# A nanobody against a Bacillota mRNA interferase

A tyrosine flanked by glycines stands out in a surface loop of this target, an mRNA interferase from Bacillota. That loop and a neighbouring hydrophobic patch form the site for a nanobody. All structures here are generated by a model, and all binding effects are predicted from them, not measured.

Target: MRHEKIYRGEIYLAKLDFVIGIKQGEVRQVLIIQNNIGNYFNDTVIIAVITSHIQKSDLPTHVRLSYGYGLVKDSIVMLEQLRTVDKRRLGIRVDSLNNKDLLKVNRSLLISIGIVPG

Starting nanobody: DVQLVESGGGVVQPGGSLRLSCVASGYSLSGVLTGWYRQAPGKEREKVAHILDADNINYADSAKGRFTISRDESKNTVYLQMNSLRPEDTAAYYCRALNLKLVDEYWGQGTLVTVSS

Modelled complex:
């Protein structure tokens, strides 16, 4: 199947090649945070990592997702875990965030990159 | 040899109802994210509804209040009950099965739904 266009707010399964202690081509759930002009024209996308392994995080750069995206309950988007990755690392599209969660993501991104205070 | 086979599509008048079925063979739907997508001519494919379990069901805004997704595990079948159908619901409807742990994805070949006066 030809890969469909990539839009901001979509959730994918992706092979990640991290320097920060996750090196083994682990398949992770990721959120597309790059603007759609970049998504259309570039060979790369900017993603944030999603995890279900953090139970007690209250960090302002973490967004707990609303249930129902086909993800494990209590999935968290970590806006401090940003990567630019080749589009070819994106695999299966899982779902897209609703507007409420995307607004929370936008706020946490501004905090993560130092535009607004945490 | 995994297959997802949709049925139940057809032509119906506005306000009518249809029940779509998707039967999986060679593949258990237990623990699998199963859902319905649709594609109208000239449009991108969009989610209608999906179900992982009784507590994890999601609907597109266009489907809320009119469509109901359900699953019968004894028949390895997922259903979409579509009520109060409108002309804008006209599309090919596709069944999708996605196992996030095994990273497996399967699509059916689709069933046509036409809502016309």
């Amino acid at each position: 199947m030809r890969h469909e266009k990539i839009y901001r707010g979509e959730i994918y399964l992706a092979k990640l090649d991290f320097v920060i202690g996750i090196k083994q081509g682990e398949v992770r759930q990721v959120l597309i945070i790059q603007n759609n002009i970049g998504n259309y024209f570039n060979d790369t996308v900017i993603i944030a990592v999603i995890t279900s392994h953090i139970q007690k995080s209250d960090l302002p750069t973490h967004v707990r997702l609303s249930y129902g995206y086909g993800l494990v309950k209590d999935s968290i988007v970590m806006l401090e875990q940003l990567r630019t990755v080749d589009k070819r690392r994106l695999g299966i599209r899982v779902d897209s965030l609703n507007n409420k969660d995307l607004l929370k993501v936008n706020r946490s991104l501004l905090i993560s990159i130092g535009i607004v205070p945490g | 040899d995994v297959q997802l086979v949709e049925s139940g599509g057809g032509v119906v008048q506005p306000g009518g109802s249809l029940r779509l079925s998707c039967v999986a063979s060679g593949y258990s739907l237990s623990g699998v994210l199963t859902g319905w997508y649709r594609q109208a001519p000239g449009k991108e494919r969009e989610k209608v509804a999906h179900i992982l379990d009784a507590d994890n069901i999601n609907y597109a805004d266009s489907a809320k209040g009119r469509f109901t997704i359900s699953r019968d595990e004894s028949k390895n079948t997922v259903y979409l009950q579509m009520n109060s159908l409108r002309p804008e619901d006209t599309a090919a409807y596709y069944c999708r099965a996605l196992n996030l742990k095994l990273v497996d994805e399967y699509w059916g070949q689709g069933t046509l739904v036409t809502v016309s006066s």

Numbering is sequential along each chain, with no antibody scheme. Initially, the binder's CDR1 and CDR2 face the target's Gly68–Tyr69–Gly70 stretch, while CDR3 lies on the target's Leu13, Ile92 and Val94. The starting nanobody is the first lead, and each trial makes substitutions in the current lead.

## The hydrophobic patch and binder position 52

Trial 1. Swapped into the current lead, Leu52Gly and Val103Met leave predicted binding about the same. In CDR2, position 52 has no stable contact with either residue. In CDR3, Val103 rests against the target's Leu13, whereas methionine only grazes Leu13 and Ile92. Neither substitution is kept.

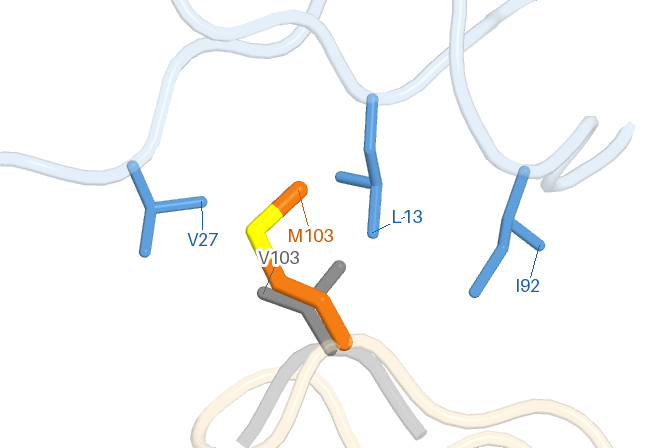
Val103Met (old side chain gray, new orange) near the target's Leu13, Val27 and Ile92 (blue). The close-ups each come from a single predicted structure, whose polar contacts are dashed; the text counts only contacts that most of the models share.

Trial 2. With Leu98Ile and Val103Met in CDR3, predicted binding improves. Ile98 keeps the target's Ile92 but gives up Val94, and framework Glu44 loses its hydrogen bond to the target's Tyr7. Met103 now spreads over the target's Leu13, Ala14, Lys15, Val27, Gly91 and Ile92. A long, flexible side chain plausibly suits this patch, although trial 1 suggests that its fit depends on the accompanying change. Both are carried forward.

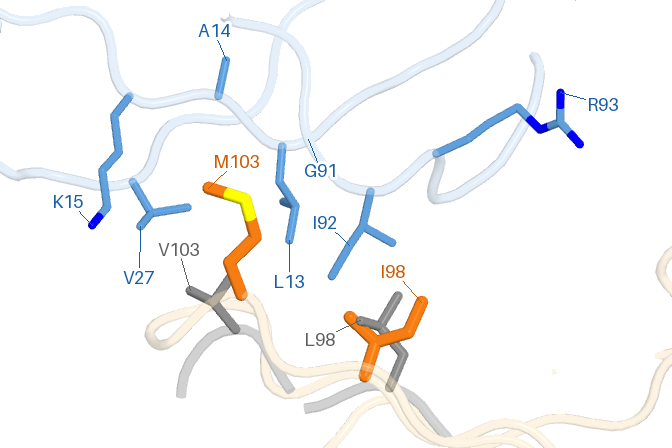
Val103Met and Leu98Ile with the target's Leu13, Val27, Ile92 and nearby residues.

Trial 3. Carrying Ser28Thr and Leu52Gly, the binder is predicted to bind better than the current lead. CDR1 position 28 stays off the target, and position 52 trades a faint touch on the target's Gly70 for one on Leu71. The binder's Asn56 gains packing on the target's Gly68, while its Leu100 leaves Val94. Glycine may let CDR2 settle closer, but this pair cannot assign the credit. Both are kept.

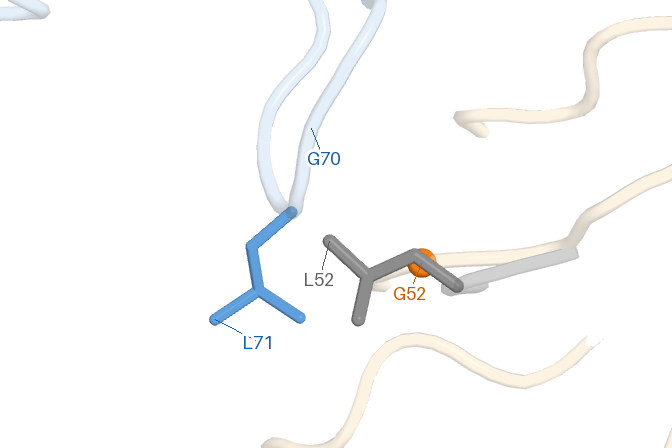
Leu52Gly beside the target's Gly70 and Leu71.

Trial 4. Should the binder carry Asp104Val and Glu105Val, its predicted affinity falls sharply. In the current lead's CDR3, Asp104 brushes the target's Ile92 and Glu105 packs against it. Valine might seem a natural partner for isoleucine, but the variant has no reliable modelled placement, so contacts cannot explain the loss. The pair is dropped.

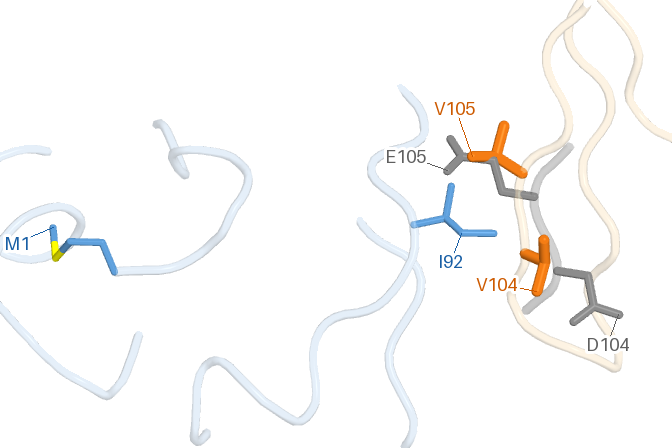
Asp104Val and Glu105Val with the target's Met1 and Ile92.

## CDR2 along the target's tyrosine loop

Trial 5 looks at Gly52Trp and Asp53Asn, and the predicted call is reduced binding. Tryptophan reaches the target's Val72, but position 53 loses its packing and main-chain hydrogen bond with the target's Leu71. The binder's Asn56 leaves the target's Gly68 for Tyr67, which its Asp55 also engages. CDR2 appears to have shifted along the loop. Neither change is kept.

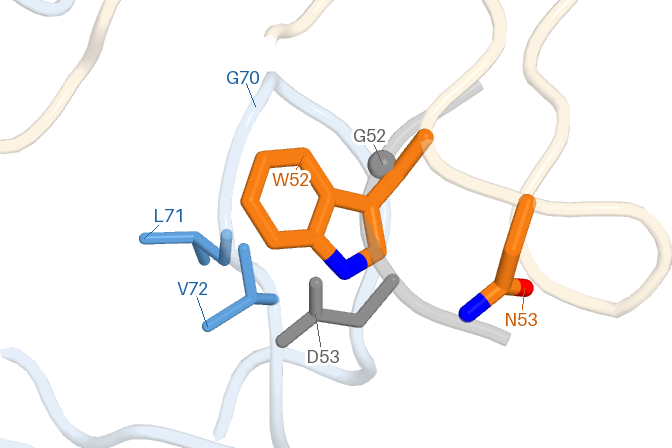
Gly52Trp and Asp53Asn beside the target's Gly70, Leu71 and Val72.

Trial 6. Introduced into the current lead, Asn58Gln boosts predicted binding. Asparagine packs against the target's Tyr67, and glutamine, one carbon longer, also covers Gly68. The binder's His50 and Arg96 gain hydrogen bonds to the target backbone at Gly68 and Val94 respectively, and its Leu100 reaches Gly70, though its Lys47 stops packing against Asp95. The extra reach seems to seat the interface better. Gln58 is carried forward.

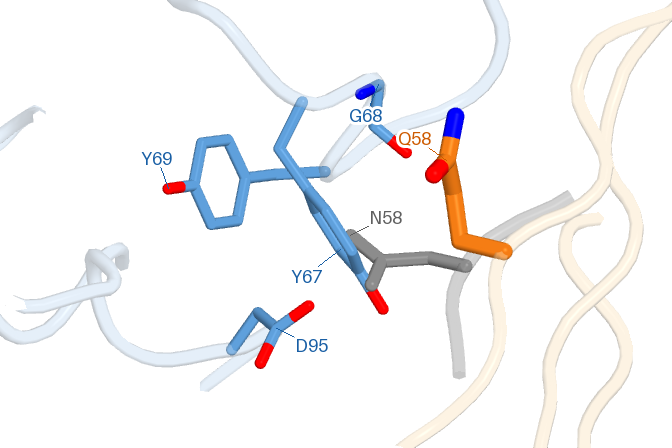
Asn58Gln with the target's Tyr67, Gly68, Tyr69 and Asp95.

Trial 7. Predicted binding with Tyr59Phe worsens. The binder's tyrosine only skims the target's Tyr67, and phenylalanine makes no lasting contact. Yet the binder's His50 loses its hold on the target's Gly68 and Tyr69, and its Asp53 loses the bond to Leu71. The hydroxyl may help position CDR2, so Tyr59 stays.

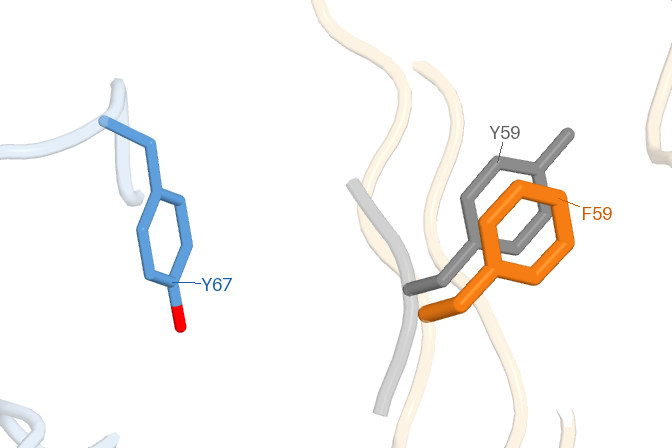
Tyr59Phe near the target's Tyr67.

## CDR3 and the contacts on either side of the site

Trial 8. Carrying Arg96Ile and Ile98Ser in CDR3, the binder is expected to bind far worse than the current lead. Arg96 hydrogen-bonds to the target backbone at Arg93 and Val94, and Ile98 lies against the target's Ile92. Isoleucine has no side-chain donor, and serine offers little hydrophobic surface. Either could matter, but no dependable pose emerges, and both are rejected.

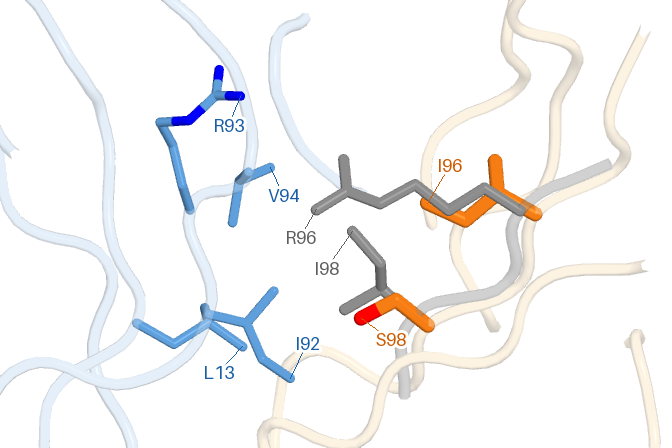
Arg96Ile and Ile98Ser, laid onto the current lead's pose, with the target's Leu13, Ile92, Arg93 and Val94.

Trial 9. If the binder takes Asn56Ser and Glu105Phe, its computed affinity drops steeply. In the current lead, Asn56 hydrogen-bonds to the target backbone at Gly68, Gly70, Leu71 and Val72, and also packs against Lys73. Serine is probably too short to span that network, while phenylalanine replaces the glutamate resting on the target's Ile92. The variant cannot be placed with confidence and is set aside.

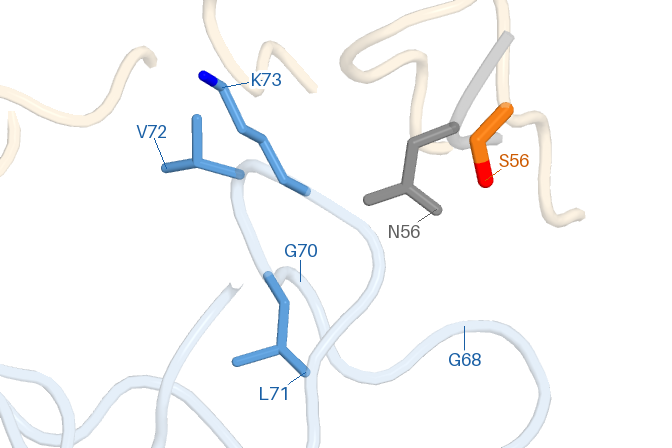
Asn56Ser with the target's Gly68 and Gly70 through Lys73.

Trial 10 takes up Arg96Tyr and Leu100Ala, for which the prediction is greatly reduced binding. The binder's Leu100 joins the two halves of the site, touching the target's Leu13 and Val94 as well as Gly70 and Leu71. Alanine could hardly fill that space, and tyrosine lacks arginine's array of donors. Without a trustworthy pose, these reasons remain guesses. Neither is adopted.

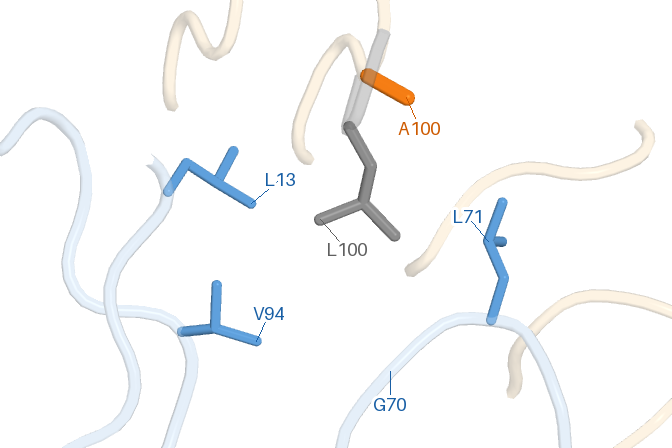
Leu100Ala, laid onto the current lead's pose, with the target's Leu13, Gly70, Leu71 and Val94.

## The CDR2 turn and its neighbours

Trial 11. Swapped in together, Asp53Met and Asn56Val severely impair predicted binding. Met53 merely brushes the target's Val72, and the bond to Leu71 is gone. Val56 rests on the target's Tyr67 with none of asparagine's hydrogen bonds, and the binder's His50 and Leu100 lose loop contacts too. Nonpolar side chains seem poor partners for this exposed backbone. The current lead stands.

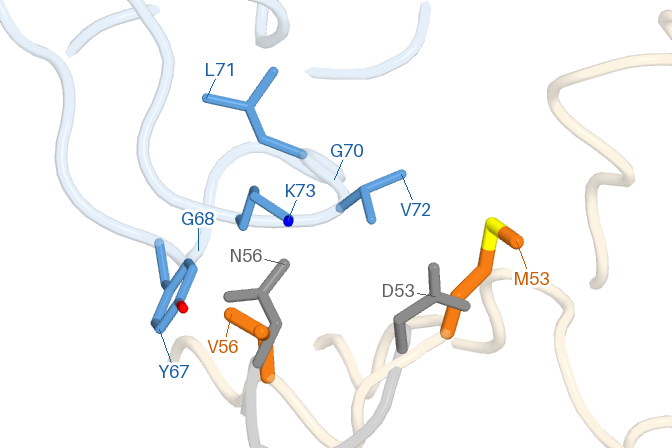
Asp53Met and Asn56Val with the target's Tyr67, Gly68 and Gly70 through Lys73.

Trial 12. With Gly52Leu, predicted binding worsens greatly. Both residues only graze the target's Gly70 and Leu71, but with leucine the binder's Asp53 comes off Leu71 and its Asn56 loses the bond to Gly70. This isolated reversal supports glycine in the current lead, probably for the room or backbone freedom it gives the turn, a reading that also fits the tryptophan variant. Gly52 stays.

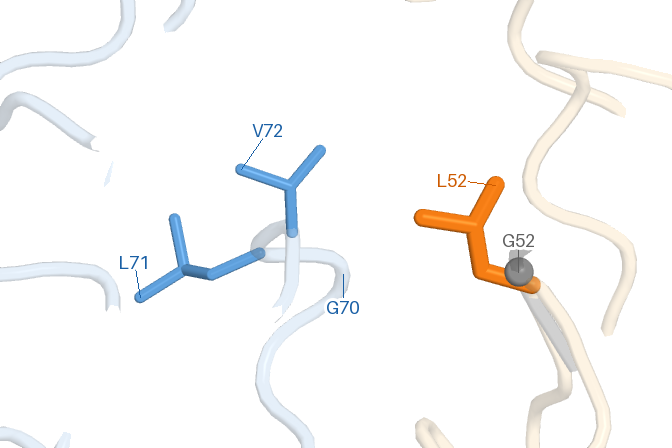
Gly52Leu beside the target's Gly70, Leu71 and Val72.

Trial 13. Bearing Leu33Phe and Asp53Leu, the binder is modelled to bind much worse than the current lead. Leu33 in CDR1 sits on the target's Gly70, where a ring might crowd the loop, and Asp53 pairs with the target's Leu71. No convincing pose is available to separate the effects, and both are discarded.

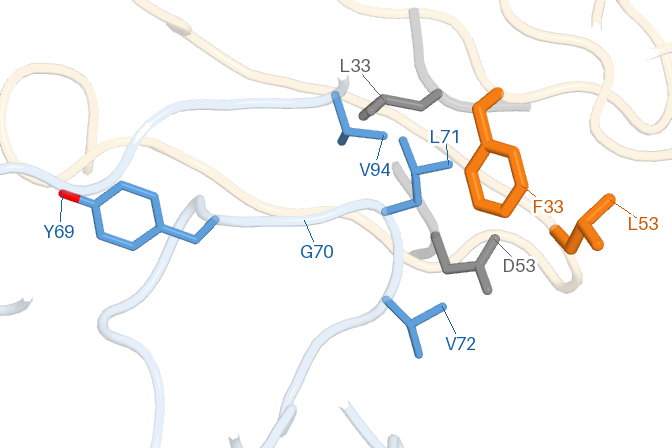
Leu33Phe and Asp53Leu with the target's Tyr69 through Val72, and Val94.

Trial 14. Should the binder carry Asp55Ser, its expected affinity falls a long way. Aspartate has only a glancing contact with the target's Lys73, and serine has no stable one. The binder's Asp53 detaches from the target's Leu71 and its His50 from Tyr69, although its Lys47 regains packing on Asp95. Asp55 may chiefly shape the turn, and it is retained.

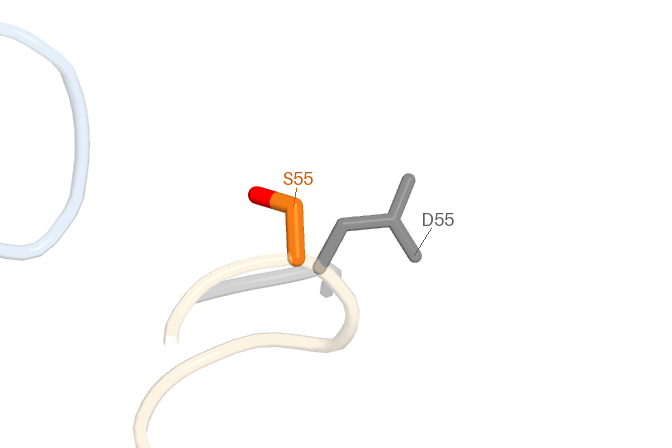
Asp55Ser, with no target residue close enough to draw.

Trial 15 examines Asn56Met and Asp104Trp, and the predicted call is much weaker binding. Trp104 skims the target's Ile92 just as aspartate does. Met56, like valine earlier, lies on the target's Tyr67 without the backbone bonds, and the binder's His50 and Asp53 lose theirs too. The contacts point toward position 56 without isolating it. Neither change is kept.

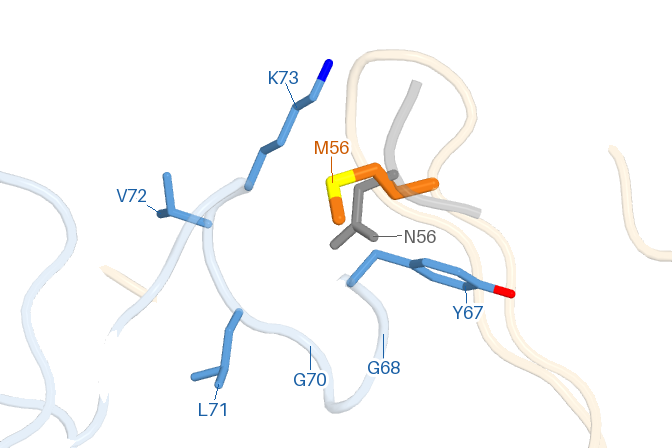
Asn56Met with the target's Tyr67, Gly68 and Gly70 through Lys73.

Trial 16. Placed in the current lead, Asp55Pro and Gln58Arg impair predicted binding. Pro55 meets the target's Tyr67, while Arg58 packs on Gly68 and Tyr69 and forms a salt bridge with the target's Asp95. The binder's Lys47 also bonds to the target backbone at Val94. However, its Asp53 leaves Leu71 and its Asn56 loses the bond to Gly68, losses that apparently outweigh the new charge pair. Both are dropped.

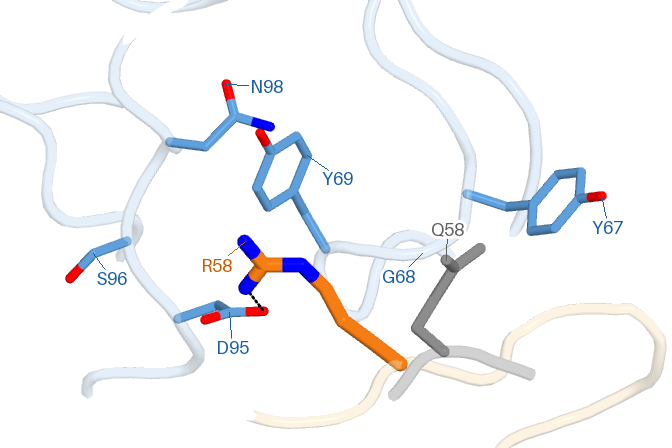
Gln58Arg with the target's Tyr67, Gly68, Tyr69, Asp95 and nearby residues.

Trial 17. Computed binding with Asn56Asp and Leu100Phe is far worse. Phe100 keeps leucine's contacts and adds the target's Gln29, though the binder's Met103 slips off Ile92. Asp56 bonds to the target backbone at Val72 and Lys73, but no longer at Gly68, Gly70 or Leu71. Aspartate matches asparagine's shape yet cannot donate to backbone carbonyls, which may explain the change. The pair is rejected.

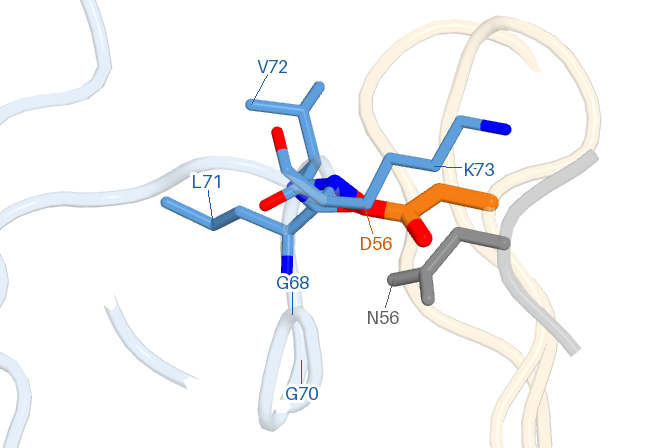
Asn56Asp with the target's Gly68 and Gly70 through Lys73.

Trial 18. Carrying Asp55Glu and Asn99Ser, the binder is predicted to bind far worse than the current lead. Faint contacts vanish, with the target's Lys73 at position 55 and Leu13 at CDR3 position 99. The binder's Gln58 gains the target's Tyr69, but its His50 and Asp53 lose their loop hydrogen bonds. The resemblance to Asp55Ser suggests that charge alone cannot replace aspartate's geometry. Neither is adopted.

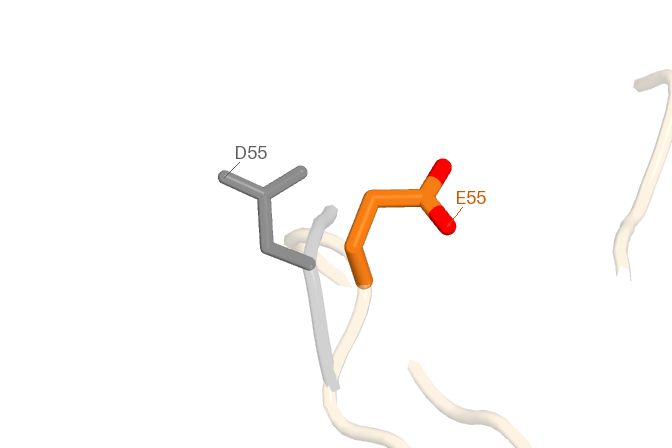
Asp55Glu, with no target residue near enough to show.

Trial 19. Should the binder carry Asp53Ser, its predicted affinity falls sharply. Serine loses both the packing and the main-chain bond with the target's Leu71, and the binder's His50 and Asn56 lose their bonds to Gly68. Serine has the same main-chain groups, so the aspartate side chain probably holds them in position. Asp53 stays.

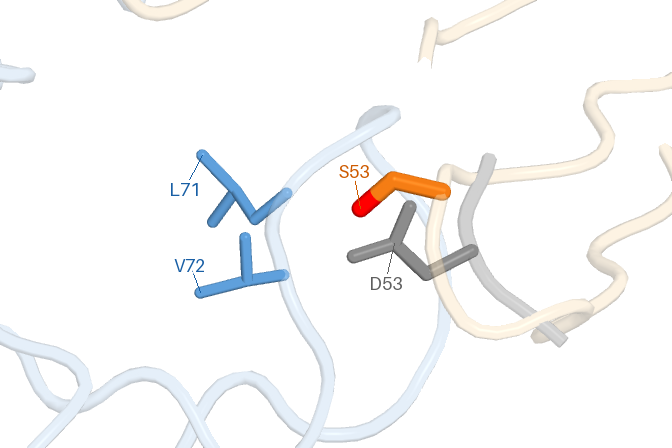
Asp53Ser beside the target's Leu71 and Val72.

## The overall best design

The lead from trial 6 is the overall best, carrying Ser28Thr, Leu52Gly, Asn58Gln, Leu98Ile and Val103Met. It is predicted to bind far better than the starting nanobody, with moderate confidence in the modelled interface.

Final nanobody: DVQLVESGGGVVQPGGSLRLSCVASGYTLSGVLTGWYRQAPGKEREKVAHIGDADNIQYADSAKGRFTISRDESKNTVYLQMNSLRPEDTAAYYCRAINLKLMDEYWGQGTLVTVSS

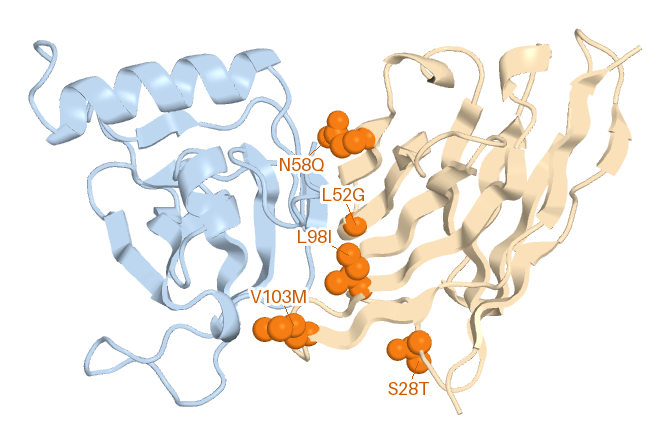
The whole final complex, target pale blue and binder pale orange, with side chains that differ from the start as orange spheres.

## What this target wants from a binder

Along the target's Tyr67–Lys73 loop, the predictions favor polar partners for the exposed backbone. On the binder, these are an amide at Asn56, His50 bonded to the target's Gly68, and Asp53 paired main chain to main chain with the target's Leu71. Gln58 adds reach over the loop. The binder's Gly52, Asp55 and Tyr59 hardly touch the target but appear to support this arrangement.

On the hydrophobic patch, the predictions favor aliphatic binder side chains: Ile98, a bridging Leu100 and a flexible Met103. The binder's Arg96 bonds to the target backbone, its Lys47 pairs with the target's Asp95, and its Leu33 and Glu105 rest on Gly70 and Ile92 respectively. Evidence for these positions comes from paired substitutions or modelled contacts alone.

The predictions argue against bulk at binder position 52, against replacing the aspartates at 53 and 55 and, less directly, against losing the amide at 56 or the arginine at 96. They favor keeping CDR2's backbone hydrogen bonds over adding packing or a salt bridge at their expense.